Scientist: A phenylalanine sits on a helix of our target, a winged helix DNA-binding domain-containing protein, just past a short strand. We have a 67-residue minibinder for that site.

The target's sequence is: MSSPLTDLDAVIHAPKRLAAMAILAASSGTDFAFLREHLQLSDSDLSKQMSALRAAGYVKVSKSGRGHGSTTTYTITRAGSAAYRRHRQALEALLHGEH

The starting binder's sequence is: SWRPSTIYLPADGDSASLREARRVGRSSAELPRRKGAVEAIVRLKPLPPDEDHGPRIRVTVTQYRND

Here is the predicted structure of the unmutated complex.
């Protein structure tokens, strides 16, 4: 069994992406504005974080509405949910000492 | 006003789902406001199942300005 450090998911173990995954795992989807406000990120920084999660296959995007009024909705994928759960377990093992 | 922020929460039509939706909306409305925002309004809308989803509650938070 490897150490908990080597079991952490490098994509998820960035503070901004970890927080985004926590929100997405607890939801059936959320839009860009919700994530931006909760994470208090700039538009460009949040977009970069979401692109990384999409590239890993952890988050999918759907569009609702038409034209410039459309809304982007982010949803955790099955792979993302499983990866987040494994990451949480590894992180908890690392942090677990006395409790 | 700014564009609403939206999160969808799973719902099975029980009161626990509604309580969670209210909790999330309240927490979101208490976040630091965008410059100039003076109030936030939370709306909850139960959504029926569709082809891609089971039942959900849509939580929408809208911030408003005076100018």
């Amino acid at each position: 069994m490897s150490s908990p450090l080597t079991d952490l998911d490098a994509v998820i173990h960035a503070p901004k992406r970890l927080a985004a995954m926590a929100i997405l795992a607890a939801s059936s989807g959320t839009d860009f504005a919700f994530l931006r406000e909760h994470l208090q990120l700039s538009d460009s920084d949040l977009s970069k974080q979401m692109s990384a999660l999409r590239a890993a296959g952890y988050v999918k995007v759907s569009k609702s509405g038409r034209g410039h009024g459309s809304t982007t909705t982010y949803t955790i994928t099955r792979a993302g949910s499983a990866a987040y759960r494994r990451h949480r377990q590894a992180l908890e093992a690392l942090l677990h000492g006395e409790h | 006003s700014w564009r609403p922020s939206t999160i969808y929460l799973p719902a099975d039509g029980d009161s626990a789902s509604l309580r969670e939706a209210r909790r999330v909306g309240r927490s979101s409305a208490e976040l630091p406001r965008r410059k100039g925002a003076v109030e936030a309004i939370v709306r909850l809308k139960p959504l029926p199942p569709d082809e891609d989803h089971g039942p959900r509650i849509r939580v929408t938070v809208t911030q408003y300005r005076n100018d």

How do they meet?

Colleague: The binder's first strand pairs with target residues Ser28 to Asp31, and its helix lies over that phenylalanine, Phe34. Every structure and outcome here is a prediction, with no affinity measurement behind it.

Scientist: The first step is Glu20→Arg, in the binder's helix. What does the glutamate touch?

Colleague: Nothing on the target consistently. The replacement is predicted to impair binding severely, and the variant cannot be placed reliably. Interface contacts don't explain this.

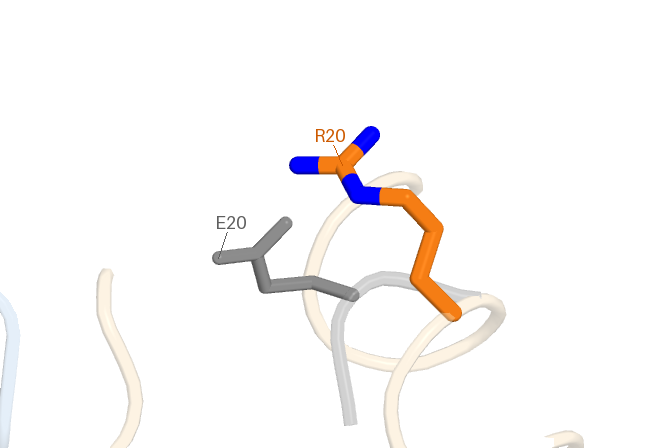
Glu20→Arg overlaid on the earlier pose, with the old side chain gray, the new one orange, and no target residue (otherwise blue) near enough to draw. The close-ups each come from a single predicted structure, whose polar contacts are dashed; some don't hold up in repeat predictions, and the text doesn't count them.

Scientist: What about Pro4→Asp, in the binder's first strand?

Colleague: The proline only grazes target Asp31 and Ala33. Predicted binding is greatly impaired, with no dependable pose. A negative charge near Asp31 may be unwelcome, or proline's rigidity may matter.

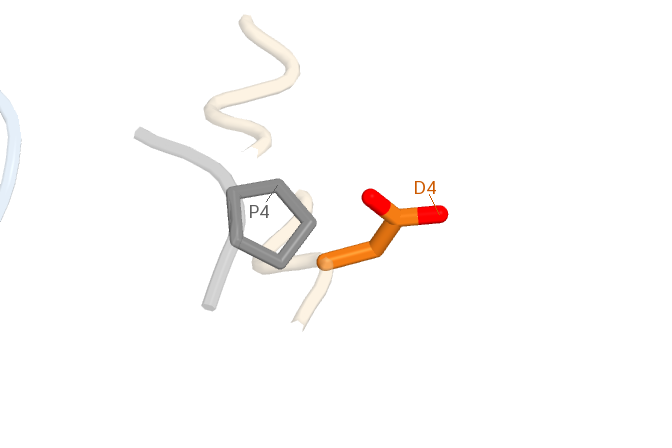
Pro4→Asp overlaid on the earlier pose, with no target residue within drawing range.

Scientist: And Ser28→Ala, in the binder's helix?

Colleague: That serine rests against target Phe34. Alanine is predicted to improve binding, so this becomes the current lead. The Phe34 contact stays, binder Leu31 reaches target Gln40, and binder Thr6 loses a hydrogen bond to target Asp31. A methyl group probably suits the aromatic ring better than a hydroxyl does.

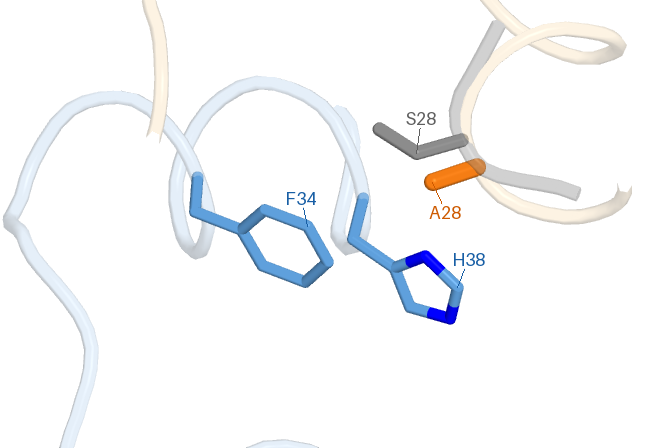
Ser28→Ala beside target Phe34 and His38.

Scientist: How does Tyr8→Leu fare?

Colleague: This binder tyrosine lies against target Ser28 and Gly29 and pairs with their backbone. Leucine is expected to impair binding sharply. The pairing survives, with an added hydrogen bond to Ser28, but the packing disappears, as does binder Gln63's hydrogen bond to target Glu37. A flat ring may cover the glycine, which has no side chain, better than branched leucine can.

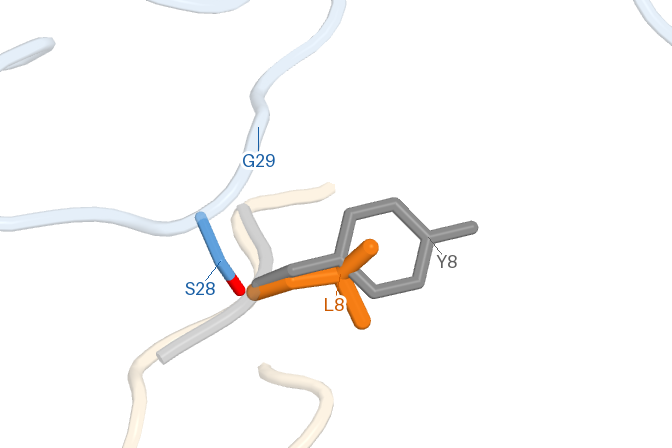
Tyr8→Leu with target Ser28 and Gly29.

Scientist: What happens with Pro32→Leu, in the binder's helix?

Colleague: The proline has no lasting target contact. Predicted binding improves, and the replacement joins Ala28 in the current lead. Leu32 leans on target Glu37, while binder Leu31 lets go of Gln40. The new packing may help, and so may removing a proline, which cannot donate a helical backbone hydrogen bond.

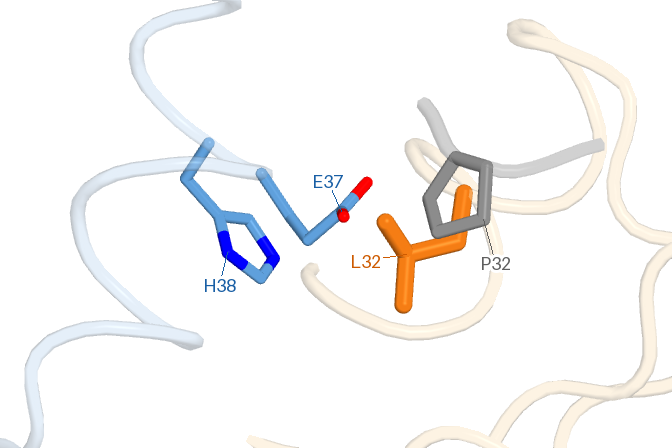
Pro32→Leu near target Glu37 and His38.

Scientist: And next door, Leu31→Arg?

Colleague: The binder's leucine touches target His38. Predicted binding is essentially unchanged, so the current lead stands. Arginine also touches His38, and its hydrocarbon stem presumably substitutes for leucine.

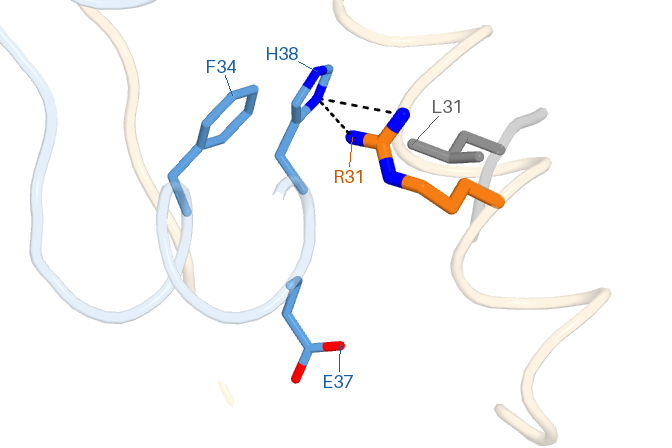
Leu31→Arg with target Phe34, Glu37 and His38.

Scientist: Back on the binder's first strand, what does Ser5→Arg do?

Colleague: The serine nestles against target Ala33 and Phe34. Arginine is predicted to impair binding badly. It keeps both contacts and forms a salt bridge with target Glu37, but approaches the like charge of target Arg36. Binder Lys35 trades Gln40 for its own salt bridge to Glu37, and Leu31 leaves His38. The larger side chain seems to disturb the helix's seating more than the salt bridges can repay.

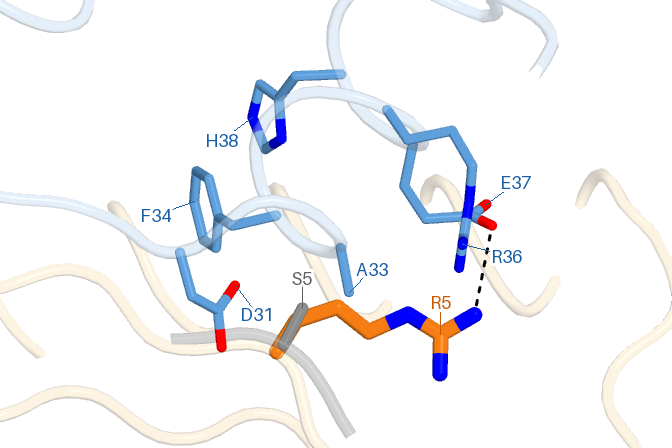
Ser5→Arg among target Asp31, Ala33, Phe34, Arg36, Glu37 and His38.

Scientist: The next step is Ile7→Phe, on the same strand.

Colleague: The isoleucine fits against target Ser27, Thr30 and Phe34. Modelled binding is heavily impaired. The ring reaches target Ile23 and keeps Ser27 and Phe34, but loses Thr30. Binder Leu9 comes away from Ser27, although Thr6 regains its hydrogen bond to Asp31. The ring is probably too bulky to let the strand settle as before.

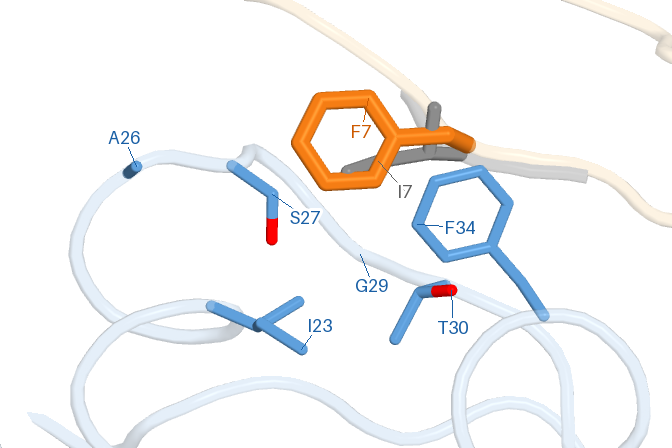
Ile7→Phe among target Ile23, Ala26, Ser27, Gly29, Thr30 and Phe34.

Scientist: How about Leu18→Glu, in the binder's helix?

Colleague: The leucine makes no regular contact with the target. Predicted binding stays about level, and the current lead keeps leucine. Glutamate finds no partner either, which may be why the charge is tolerated.

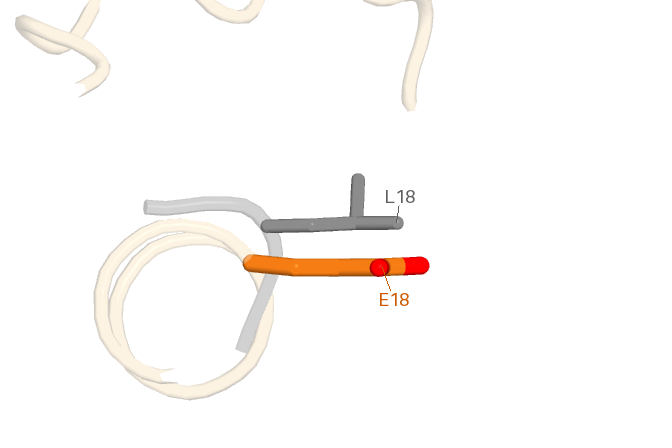
Leu18→Glu, with no target residue close enough to show.

Scientist: And Thr6→Ser, in the binder's first strand?

Colleague: The threonine hydrogen-bonds to target Thr30 and Asp31, including a backbone-to-backbone bond with Asp31. Serine leaves predicted binding much the same and is not carried forward. The Asp31 bonds remain while the Thr30 bond goes, suggesting that threonine's methyl group is dispensable.

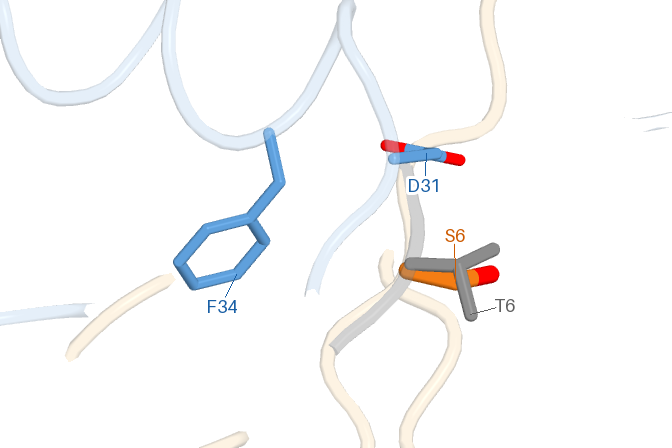
Thr6→Ser beside target Asp31 and Phe34.

Scientist: What comes of Tyr8→Arg?

Colleague: The binder's tyrosine still pairs with and covers target Ser28 and Gly29. This replacement is predicted to impair binding drastically. No trustworthy pose emerges, so there are no new contacts to read, but the missing ring is a plausible cause, as with leucine.

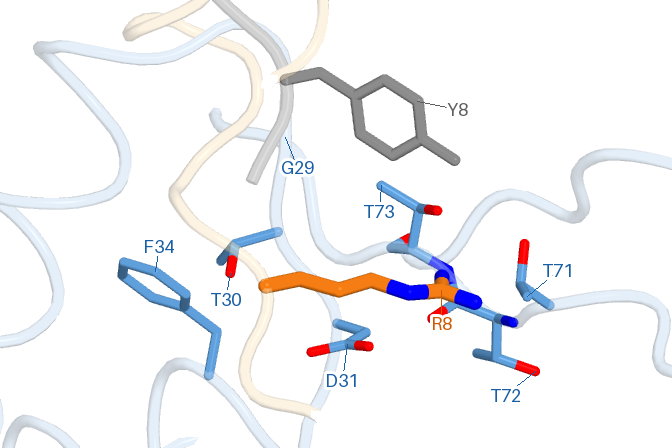
Tyr8→Arg overlaid on the earlier pose, with target Gly29, Thr30, Asp31, Phe34, Thr71, Thr72 and Thr73.

Scientist: And Ser5→Ile in the binder?

Colleague: The serine, again, sits against target Ala33 and Phe34. Predicted binding is strongly impaired, and the placement becomes uncertain. Since charged arginine and nonpolar isoleucine both do poorly, lack of room is the likeliest shared cause.

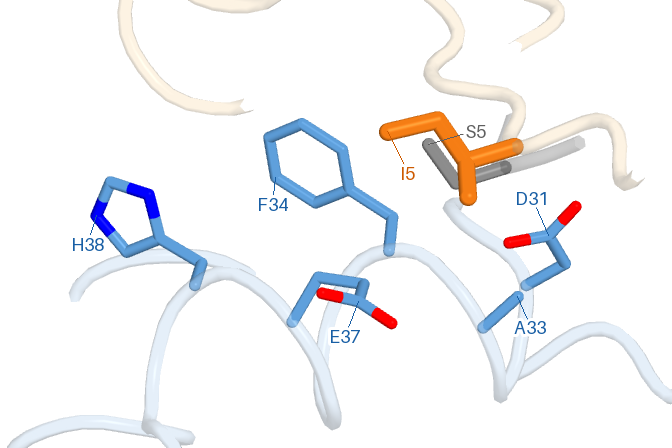
Ser5→Ile with target Asp31, Ala33, Phe34, Glu37 and His38.

Scientist: What about Ala28→Ile, in the binder's helix?

Colleague: The alanine contacts target Phe34. Isoleucine is expected to impair binding by a wide margin. It still touches Phe34, and binder Thr6 recovers its hydrogen bond to Asp31, so no lost contact explains it. Taking serine, alanine and isoleucine together, the position appears to need something both nonpolar and small.

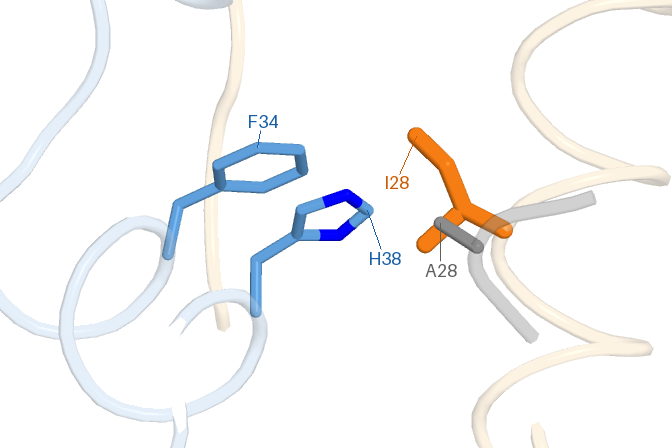
Ala28→Ile beside target Phe34 and His38.

Scientist: Further along that helix, how does Lys35→Asn do?

Colleague: The lysine lies against target Gln40. Asparagine is predicted to improve binding and enters the current lead, alongside Ala28 and Leu32. It touches Gln40 too, so the contacts offer no clear reason. Perhaps a short, neutral amide suits the glutamine better than a long, charged chain.

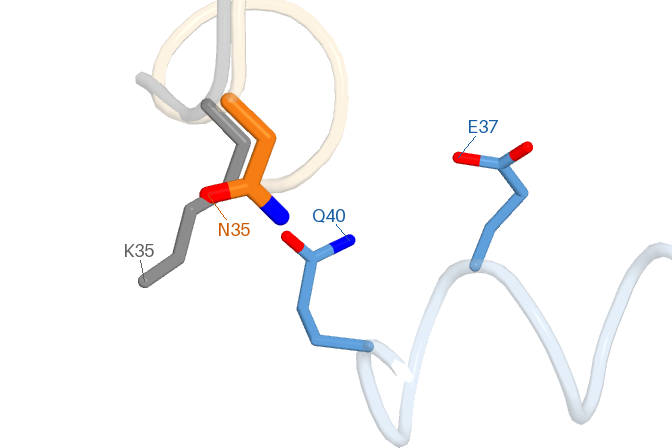
Lys35→Asn near target Glu37 and Gln40.

Scientist: And the binder replacement Thr6→Glu?

Colleague: The threonine has its hydrogen bonds to target Thr30 and Asp31. Predicted binding is impaired substantially. Those bonds persist, and binder Pro10 gains contact with target Ser27, but the glutamate puts a negative charge beside Asp31. Repulsion would explain why neutral serine is tolerated and glutamate is not.

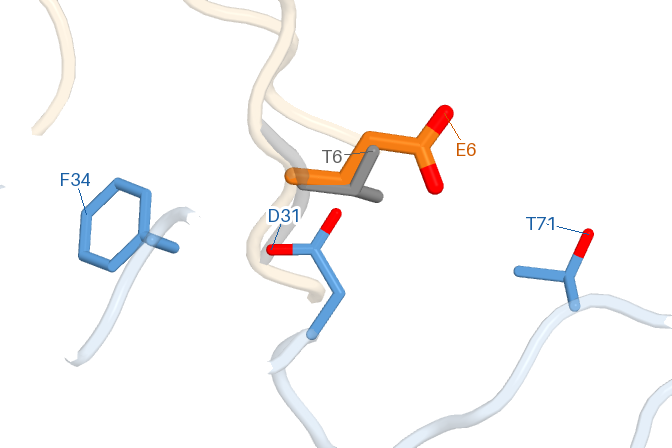
Thr6→Glu with target Asp31, Phe34 and Thr71.

Scientist: What does Tyr8→Arg do now that the binder carries Asn35?

Colleague: Here the tyrosine touches target Thr73, besides covering and pairing with Ser28 and Gly29. Once more, arginine is predicted to impair binding severely. The backbone pairing holds, but all three packing contacts vanish. Binder Pro10 meets target Ser27, Asn35 hydrogen-bonds to Gln40, and binder Arg56 hydrogen-bonds to the target's Ser28 backbone. Those gains apparently cannot make up for the ring.

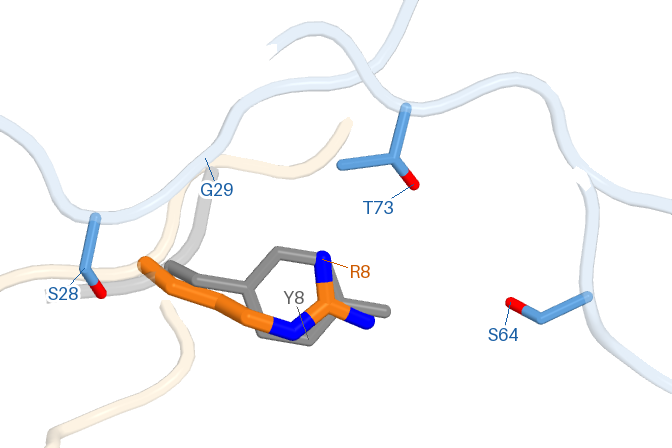
Tyr8→Arg with target Ser28, Gly29, Ser64 and Thr73.

Scientist: Which design comes out best overall?

Colleague: The one carrying Ser28→Ala, Pro32→Leu and Lys35→Asn. Its predicted binding is greatly improved over the start, and its interface is modelled with confidence.

Its sequence is: SWRPSTIYLPADGDSASLREARRVGRSAAELLRRNGAVEAIVRLKPLPPDEDHGPRIRVTVTQYRND

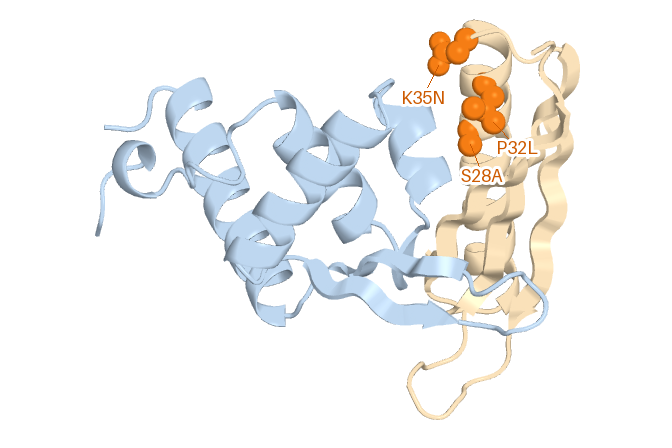
The final complex, with the target pale blue, the binder pale orange, and side chains that differ from the start as orange spheres.

Scientist: So what does this target want from a binder?

Colleague: The predictions favor a strand that pairs with target Ser28 to Asp31 and carries closely fitted side chains. On the binder, that means a small serine at position 5, neutral threonine or serine at 6, isoleucine at 7 against target Phe34, and tyrosine at 8 over Ser28, Gly29 and Thr73. Binder Leu9, Arg56 and Gln63 add contacts with target Ser27, Ser28 and Glu37, respectively.

On the binder's helix, they favor alanine at 28 against Phe34, leucine or arginine at 31 against His38, leucine at 32 against Glu37, and asparagine at 35 against Gln40. They argue against extra bulk at binder positions 5, 7 and 28, acidic side chains near target Asp31, and giving up the ring at 8. They also favor keeping binder Pro4 and Glu20, although neither has a firm contact with the target.